The target is a DUF3846 domain-containing protein from Mycobacteriaceae.

Target sequence: MSLVKALVLTPYDQQLPNLPIVTIDTDNGGLRAIVGGWLEHIYGELGGDEVTVIVNEEGLKWGLPPNRLASSLIRELAPPEQSNLIGTAVVVGLKDDEYIDVTDQVIEWYRSVSQQ

Starting minibinder sequence: HLSPEEAKLWQDEEFFNLWIEVMQEVAKEFAEKDPDYEDDEEALQKFFQAAEQKMMELIEIFLALKEAEAQ

The predicted pose of the binder on its target:
């Protein structure tokens, strides 16, 4: 059991929720259940901290809606990623190739775009 | 193809938190029945179908509850 705090961004929100941070067990396939398919990882750094944004690899094939907020996050990473992400996105930190809790830099980003 | 009512559910904190918990319960149930289900493409496809089905059931339950509360 590997419990990790994650920021979960759904593409269905028209108004941003107050801080969608949840605890996910990353060992049992909970990530796959939440994204609804095979995992695709986007990697980068935000404020010097490693971040990964996890989405459904086959989101376009499944006709999932675009995720504008998650797409804007990956454009702010170093290196910036220009892809348009599809479906639900799960954001966690990385350390030594292991998932860790979502970083304070990501939380601050979310608060700034949600005007909190 | 979400209806306006379905899209509004995703803004509901109670629905969102329960959805997260239910999706993880589906994963736990599959792992308990078959610890190697993630190594078999057919078994993994059944897992994705079960997770989607449970999500749709949860949506239906919450829509019914919201309708009852409005009456």
């Amino acid at each position: 059991m590997s419990l990790v705090k994650a920021l979960v961004l759904t593409p269905y929100d028209q108004q941003l929720p107050n801080l969608p941070i949840v605890t996910i067990d990353t060992d049992n396939g909970g990530l796959r259940a939440i994204v609804g398919g095979w995992l695709e990882h986007i990697y980068g750094e935000l404020g010097g901290d490693e971040v990964t944004v996890i989405v459904n690899e086959e989101g376009l094939k499944w006709g999932l809606p675009p995720n504008r907020l998650a797409s804007s996050l990956i454009r702010e990473l170093a290196p910036p990623e220009q892809s348009n992400l599809i479906g639900t996105a799960v954001v966690v930190g990385l350390k030594d190739d292991e998932y860790i809790d979502v970083t304070d830099q990501v939380i601050e980003w979310y608060r700034s775009v949600s005007q909190q | 193809h979400l209806s306006p009512e379905e899209a509004k559910l995703w803004q509901d904190e109670e629905f969102f938190n329960l959805w997260i918990e239910v999706m993880q319960e589906v994963a736990k149930e599959f792992a308990e029945k078959d610890p190697d289900y993630e190594d078999d493409e057919e078994a993994l496809q059944k897992f994705f179908q079960a997770a989607e089905q449970k999500m749709m059931e949860l949506i239906e339950i919450f829509l019914a509850l919201k309708e009852a509360e409005a009456q």

Every structure here is computed, and every effect comes from comparing predicted interfaces, not from a measurement.

The first mutant carries E41A in the binder's third helix, and the swap is predicted to leave the stability of the complex about the same. Neither glutamate nor alanine makes lasting contact with the target, so the interface appears to have little use for this charge. The starting design remains the reference, the best design so far.

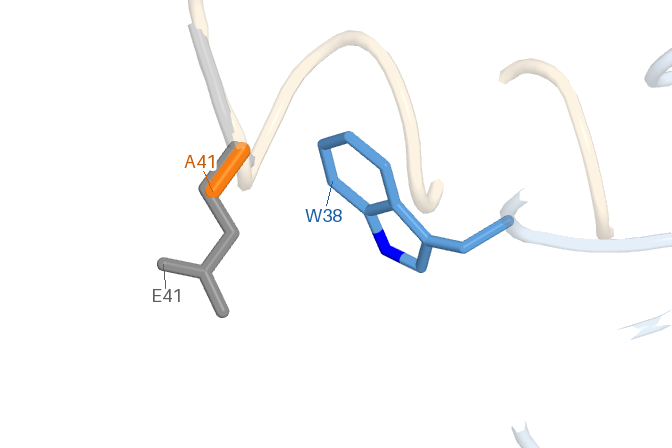
E41A is shown with target W38, with the old side chain in gray, the new one in orange and the target in blue. Throughout, dashed lines are the polar contacts of just the one model drawn; the text goes by what most predictions agree on, which may be fewer bonds.

I20M, in the binder's second helix, is predicted to destabilize the complex greatly. Methionine touches the same hydrophobic target residues as isoleucine: V8, V22 and I34. Around it, however, binder W19 loses target T10 and I34, while binder Q24 picks up I34. A compact, branched side chain may fit this patch in a way that a longer, flexible one cannot without disturbing its neighbors.

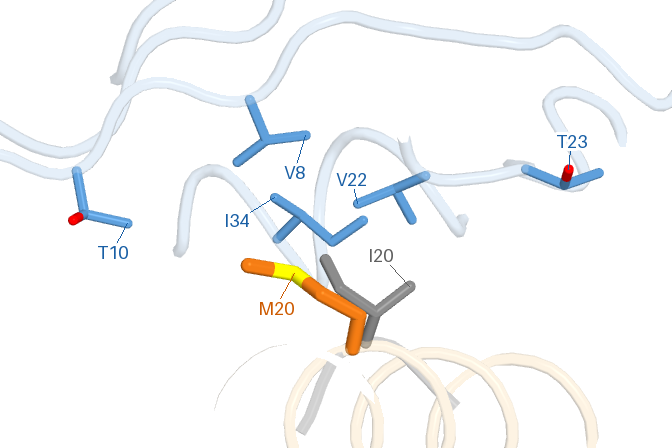
I20M is shown with target V8, T10, V22, T23 and I34.

Next comes M23W, also in the second helix, with a large predicted destabilization. Methionine lies against A33 on a target helix, whereas the tryptophan mutant cannot be placed on the target with confidence. There are no new contacts to read, but a rigid double ring is plausibly too bulky for this spot.

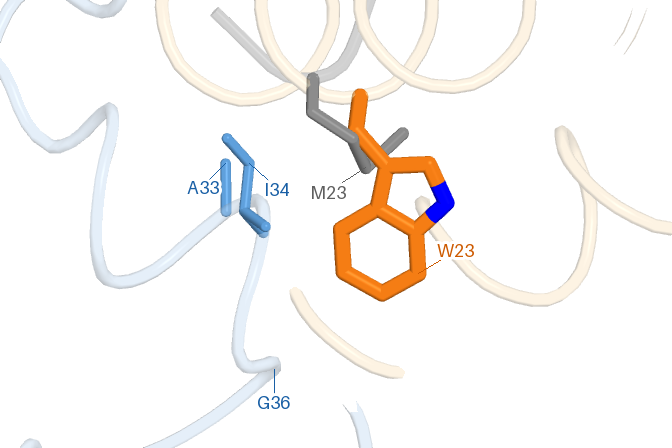
M23W is shown with target A33, I34 and G36.

Adding a hydroxyl in the third helix, through F48Y, is predicted to destabilize the complex. Phenylalanine rests on target R32, G36, G37 and W38. Tyrosine stays against R32 and the glycines and forms hydrogen bonds to the backbone of G37 and W38, but no longer has the nonpolar contact with W38. The new bonds may not repay that loss and the cost of taking a hydroxyl out of water.

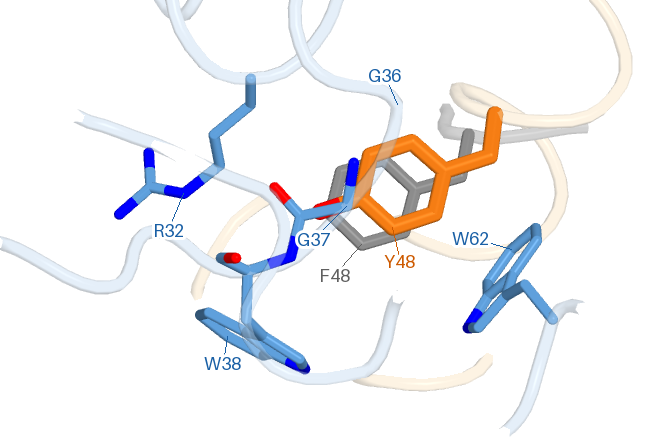
F48Y is shown with target R32, G36, G37, W38 and W62.

E38V, in the loop between the binder's second and third helices, is predicted to make the complex less stable. Glutamate forms a salt bridge with target R32, while valine only grazes target G29, R32 and W38. The arginine also loses contact with binder F47 and gains it with binder L44. The likely cost is the missing charge pair, which may help hold the arginine in position.

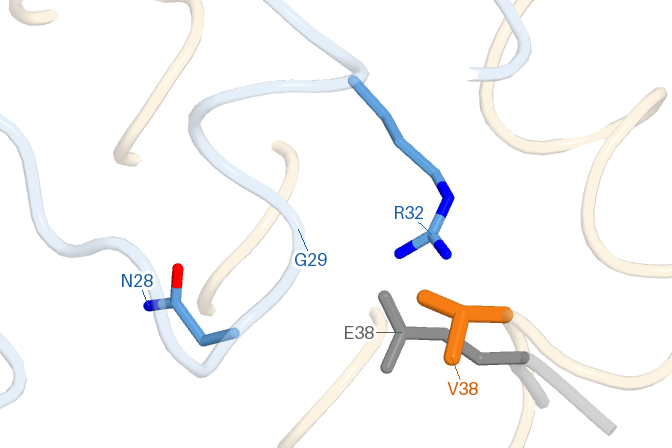
E38V is shown with target N28, G29 and R32.

The charge reversal E13R, in the second helix, leaves predicted stability essentially unchanged. Glutamate only brushes target N18, and arginine makes hydrogen bonds to the backbone of target N18 and L19. Such bonds may be worth little when they merely replace bonds to water and tie down a flexible side chain. The swap is not kept.

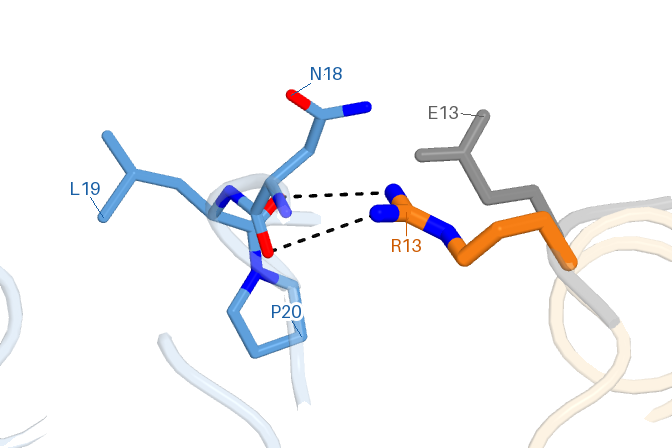
E13R is shown with target N18, L19 and P20.

With F16Q, the complex is predicted to be strongly destabilized. This phenylalanine in the second helix covers a largely nonpolar surface formed by target V8, T10, P20 and V22. With glutamine in its place, no reliable binding arrangement emerges. A polar amide is a poor substitute for a broad hydrophobic ring, which suggests that F16 is an anchor.

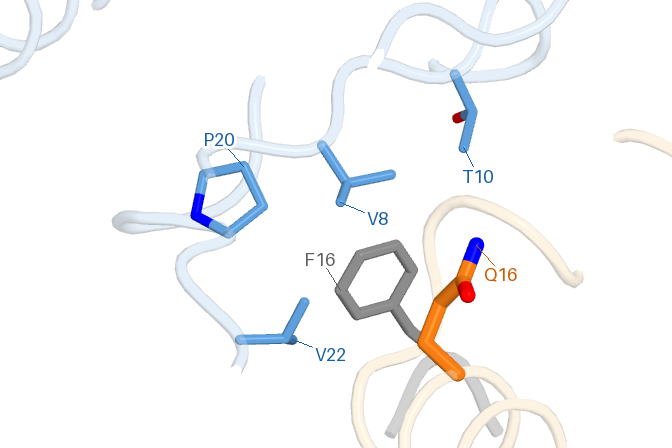
F16Q is shown with target V8, T10, P20 and V22, with the mutant laid onto the earlier design's pose.

L44F, in the third helix, is predicted to destabilize the complex. Leucine contacts target W38, but phenylalanine lies against target R32 and G37 instead, and binder F47 and F48 both lose touch with R32. The ring seems to give up the tryptophan and intrude on its neighbors, so extra hydrophobic bulk is not enough here.

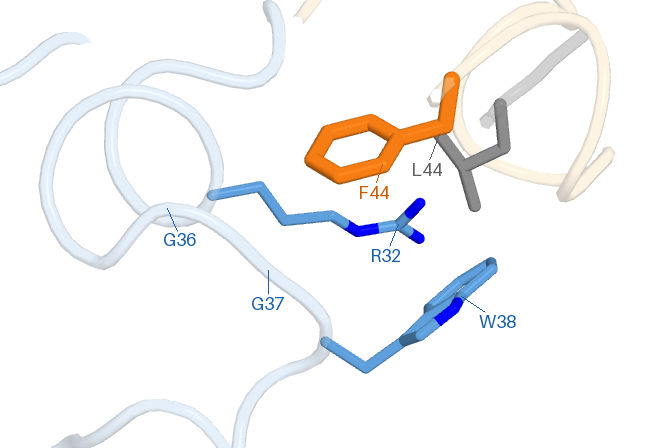
L44F is shown with target R32, G36, G37 and W38.

The next mutant pairs W19S with A27Q in the second helix, and the predicted destabilization is severe. In the reference, W19 sits against target T10 and I34, and A27 against target G29. The mutant has no trustworthy placement. Removing a large aromatic surface could do this, as could crowding the close approach to a glycine, and the two causes cannot be separated.

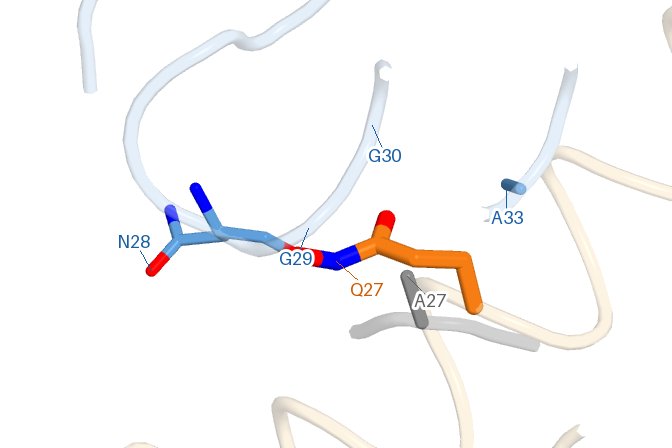
A27Q is shown with target N28, G29, G30 and A33.

Shortening the binder's loop acid with E38D has no appreciable effect on predicted stability. Aspartate keeps the salt bridge to target R32 and also nestles against that residue. Set beside E38V, this suggests that the negative charge matters more than the length of the side chain. The reference retains its glutamate.

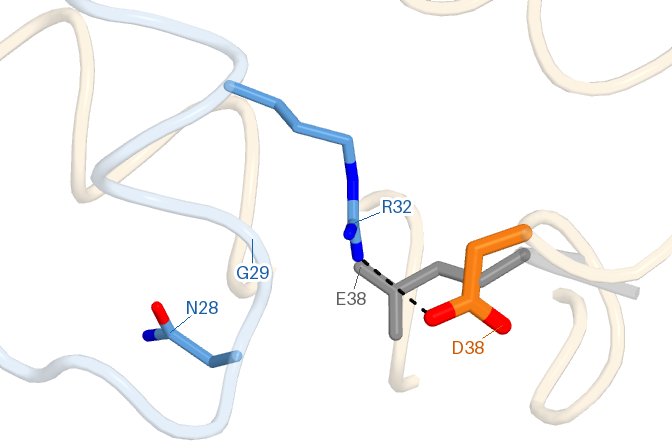
E38D is shown with target N28, G29 and R32.

Together, F16T and E41G are predicted to destabilize the complex greatly. The mutant cannot be positioned with any certainty, so nothing can be said of its contacts. Threonine is much too small to cover target V8, T10, P20 and V22 as the ring does, and the earlier results with F16Q and E41A make position 16 the likelier cause. Glycine could still contribute by loosening the third helix.

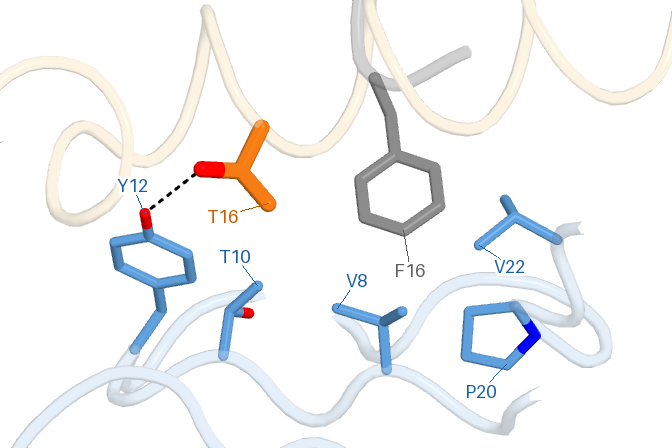
F16T is shown with target V8, T10, Y12, P20 and V22.

L44M is predicted to stabilize the complex. Methionine touches target W38, just as leucine does, and the only other change is that binder F48 loses target R32, so the contacts do not explain the gain. One possibility is that a flexible, sulfur-containing chain settles against the tryptophan better than either leucine or the rigid ring of L44F. This mutant becomes the reference.

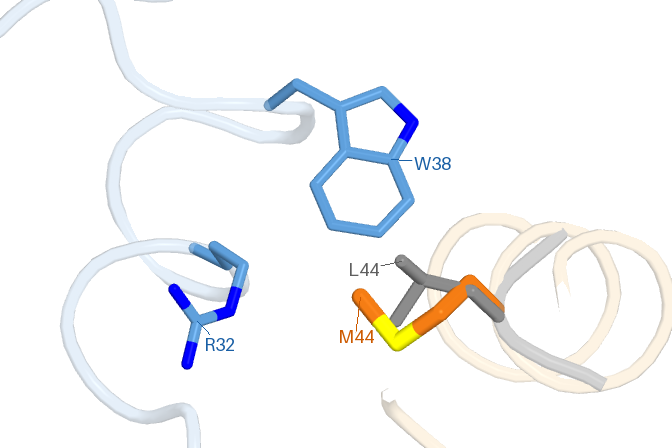
L44M is shown with target R32 and W38.

On this new background, L2R combined with F47H is predicted to destabilize the complex. Near the binder's N terminus, leucine lies against target Y12, while arginine finds no stable partner. In the third helix, histidine keeps phenylalanine's contact with target A33 but not with R32. Binder W19, Y37 and A51 also lose their contacts with target I34, N28 and A33, respectively. Both swaps make a hydrophobic position more polar, and either could be responsible.

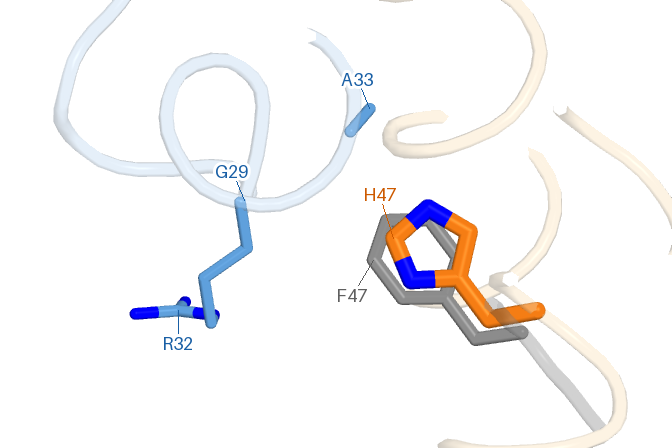
F47H is shown with target G29, R32 and A33.

A predicted stabilization follows from A51L in the third helix. Both residues touch target A33, and the larger leucine probably fills the space beside that small side chain more fully. Elsewhere, binder Q11 gains hydrogen bonds to the backbone of target Y12 and Q15, while binder Y37 loses its bond to the backbone of target N28, so the benefit may not be purely local. The reference now carries L44M and A51L.

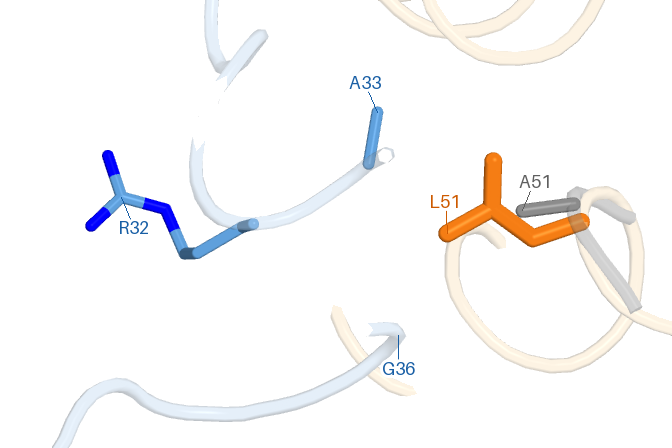
A51L is shown with target R32, A33 and G36.

I20M returns, this time with F48I, and the pair is predicted to destabilize the complex. Methionine again touches target V8, V22 and I34, and binder W19 again loses target T10. At position 48, the reference's phenylalanine spans target G36, G37, W38 and W62, whereas isoleucine reaches only W62. Binder K28 gains a contact with target N28. Both swaps are plausible costs, but I20M alone was already unfavorable on the starting design, so the share due to F48I is unknown.

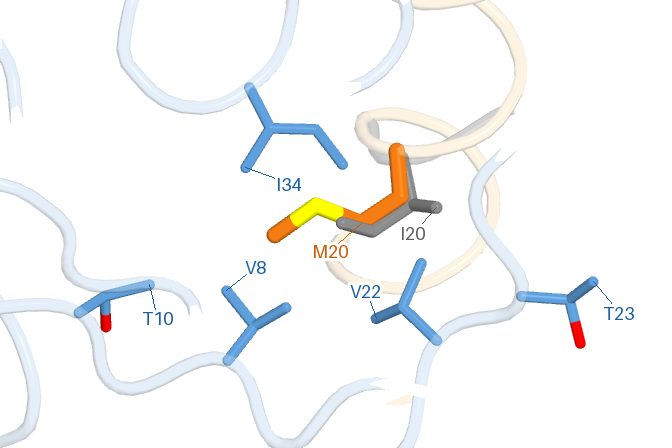
I20M is shown with target V8, T10, V22, T23 and I34.

Q11N, in the binder's first helix, is predicted to be roughly neutral for the complex. Glutamine lies along target D13, Q14 and Q15 and bonds to the backbone of Y12 and Q15. The shorter asparagine replaces all this with a hydrogen bond to target D13. This polar loop appears to accept either arrangement, and the reference keeps Q11.

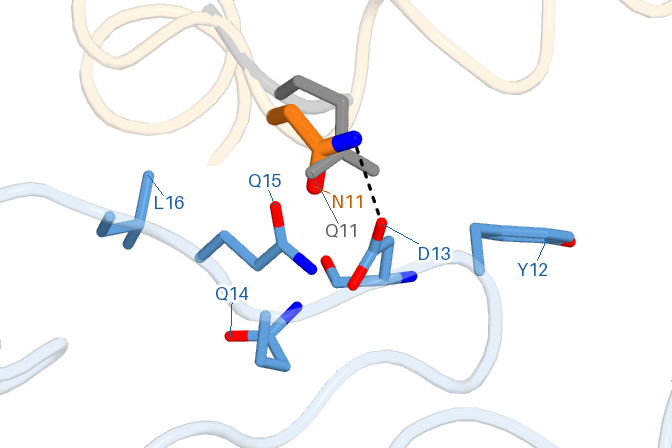
Q11N is shown with target Y12, D13, Q14, Q15 and L16.

The combination of W10F and K28N is predicted to stabilize the complex. In the first helix, phenylalanine keeps tryptophan's contact with target Y12 and gives up T10, while binder A7 now meets Y12 as well. In the second helix, lysine only skims target D25 and N28, but the new asparagine forms a hydrogen bond with target N28. Binder Y37 also regains its bond to that residue's backbone.

There are losses too: binder Q11, W19 and A27 give up links to target Q15, I34 and G29, respectively. A closer fit at Y12, better polar pairing at target N28, or both could outweigh these, and neither swap can be credited alone. Both join the reference.

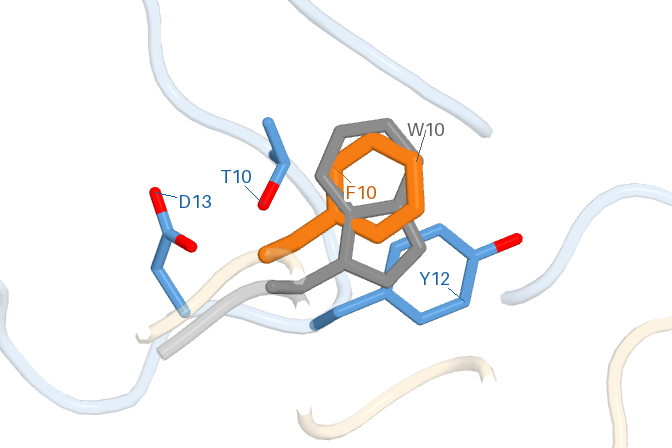
W10F is shown with target T10, Y12 and D13.

Y37S with E38D, both in the binder's loop, is predicted to make the complex less stable. Serine loses tyrosine's hydrogen bond to the backbone of target N28, while aspartate preserves the salt bridge with target R32. That arginine gains contact with binder M44 and F48 and loses F47. Since E38D alone was neutral on the starting design, the loss of tyrosine is the likelier cause, although the background has since changed.

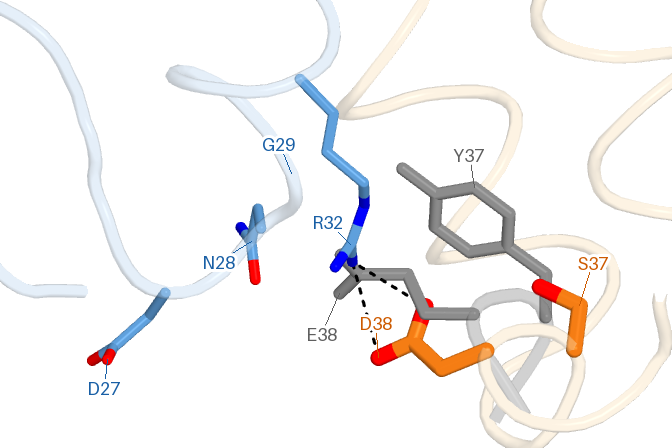
E38D and Y37S are shown with target D27, N28, G29 and R32.

At the same positions, Y37V with E38M is predicted to destabilize the complex. Valine makes no persistent contact with the target, so the bond to target N28 disappears. Methionine lies against target G29 and R32 but cannot form a salt bridge. Binder F47 again loses R32 as M44 gains it, and binder Q11 picks up target Q14. Nonpolar contact apparently does not make up for the loop's polar interactions, though the two swaps are not separated.

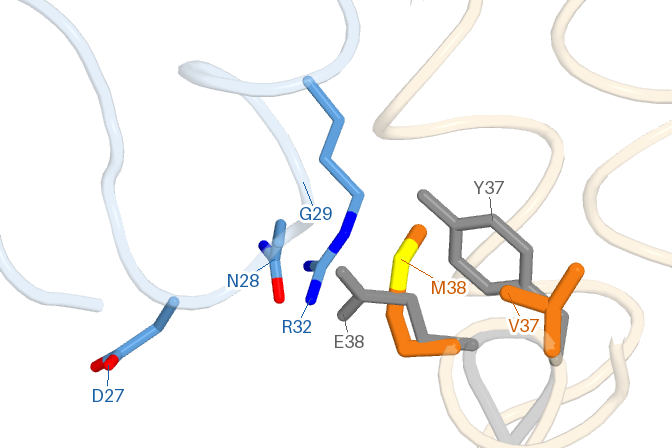
E38M and Y37V are shown with target D27, N28, G29 and R32.

The best design overall carries W10F, K28N, L44M and A51L. It is predicted to form a much more stable complex than the starting design, and its interface is modelled with confidence.

Final sequence: HLSPEEAKLFQDEEFFNLWIEVMQEVANEFAEKDPDYEDDEEAMQKFFQALEQKMMELIEIFLALKEAEAQ

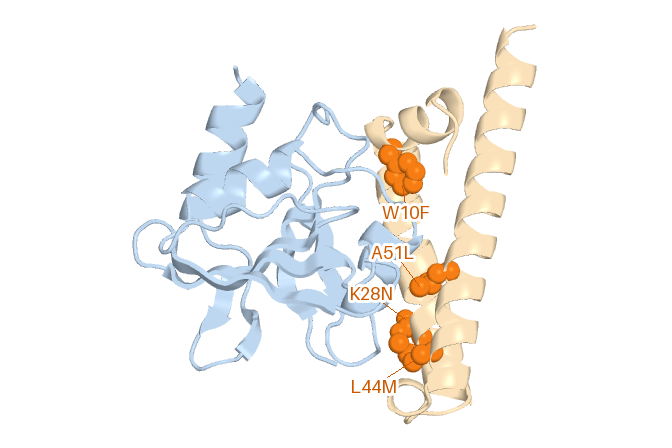
The whole final complex is shown with the target in pale blue, the binder in pale orange and the side chains that differ from the start as orange spheres.

The predictions favor a binder with closely fitted hydrophobic side chains at the center of the interface. On the second helix, that means an aromatic ring at 16 over target V8, T10 and P20, a branched isoleucine at 20 against target V8, V22 and I34, and methionine at 23 beside target A33 and I34. W19 is worth keeping, though it was never changed alone. On the third helix, they favor methionine at 44 against target W38, phenylalanine at 48 across target G36, G37, W38 and W62, and leucine at 51 on target A33. Evidence for F47, and for L2 and F10 at target Y12, comes only from paired swaps.

Among polar positions, the predictions favor an acid at binder 38 to pair with target R32. With less certainty, they favor tyrosine at 37 and asparagine at 28 to bond with target N28. Binder Q24 bonds to the backbone of target T23 and D25 in both the starting and final designs, but is untested. Positions 11, 13 and 41 each tolerate the single swap tried there.

The changes to avoid are a small or polar residue at 16, methionine at 20, bulky rings at 23 or 44, a hydroxyl on the ring at 48, and loss of the charge at 38. Extra hydrogen bonds do not by themselves improve predicted stability against this target, so each is best weighed against the packing it might disturb.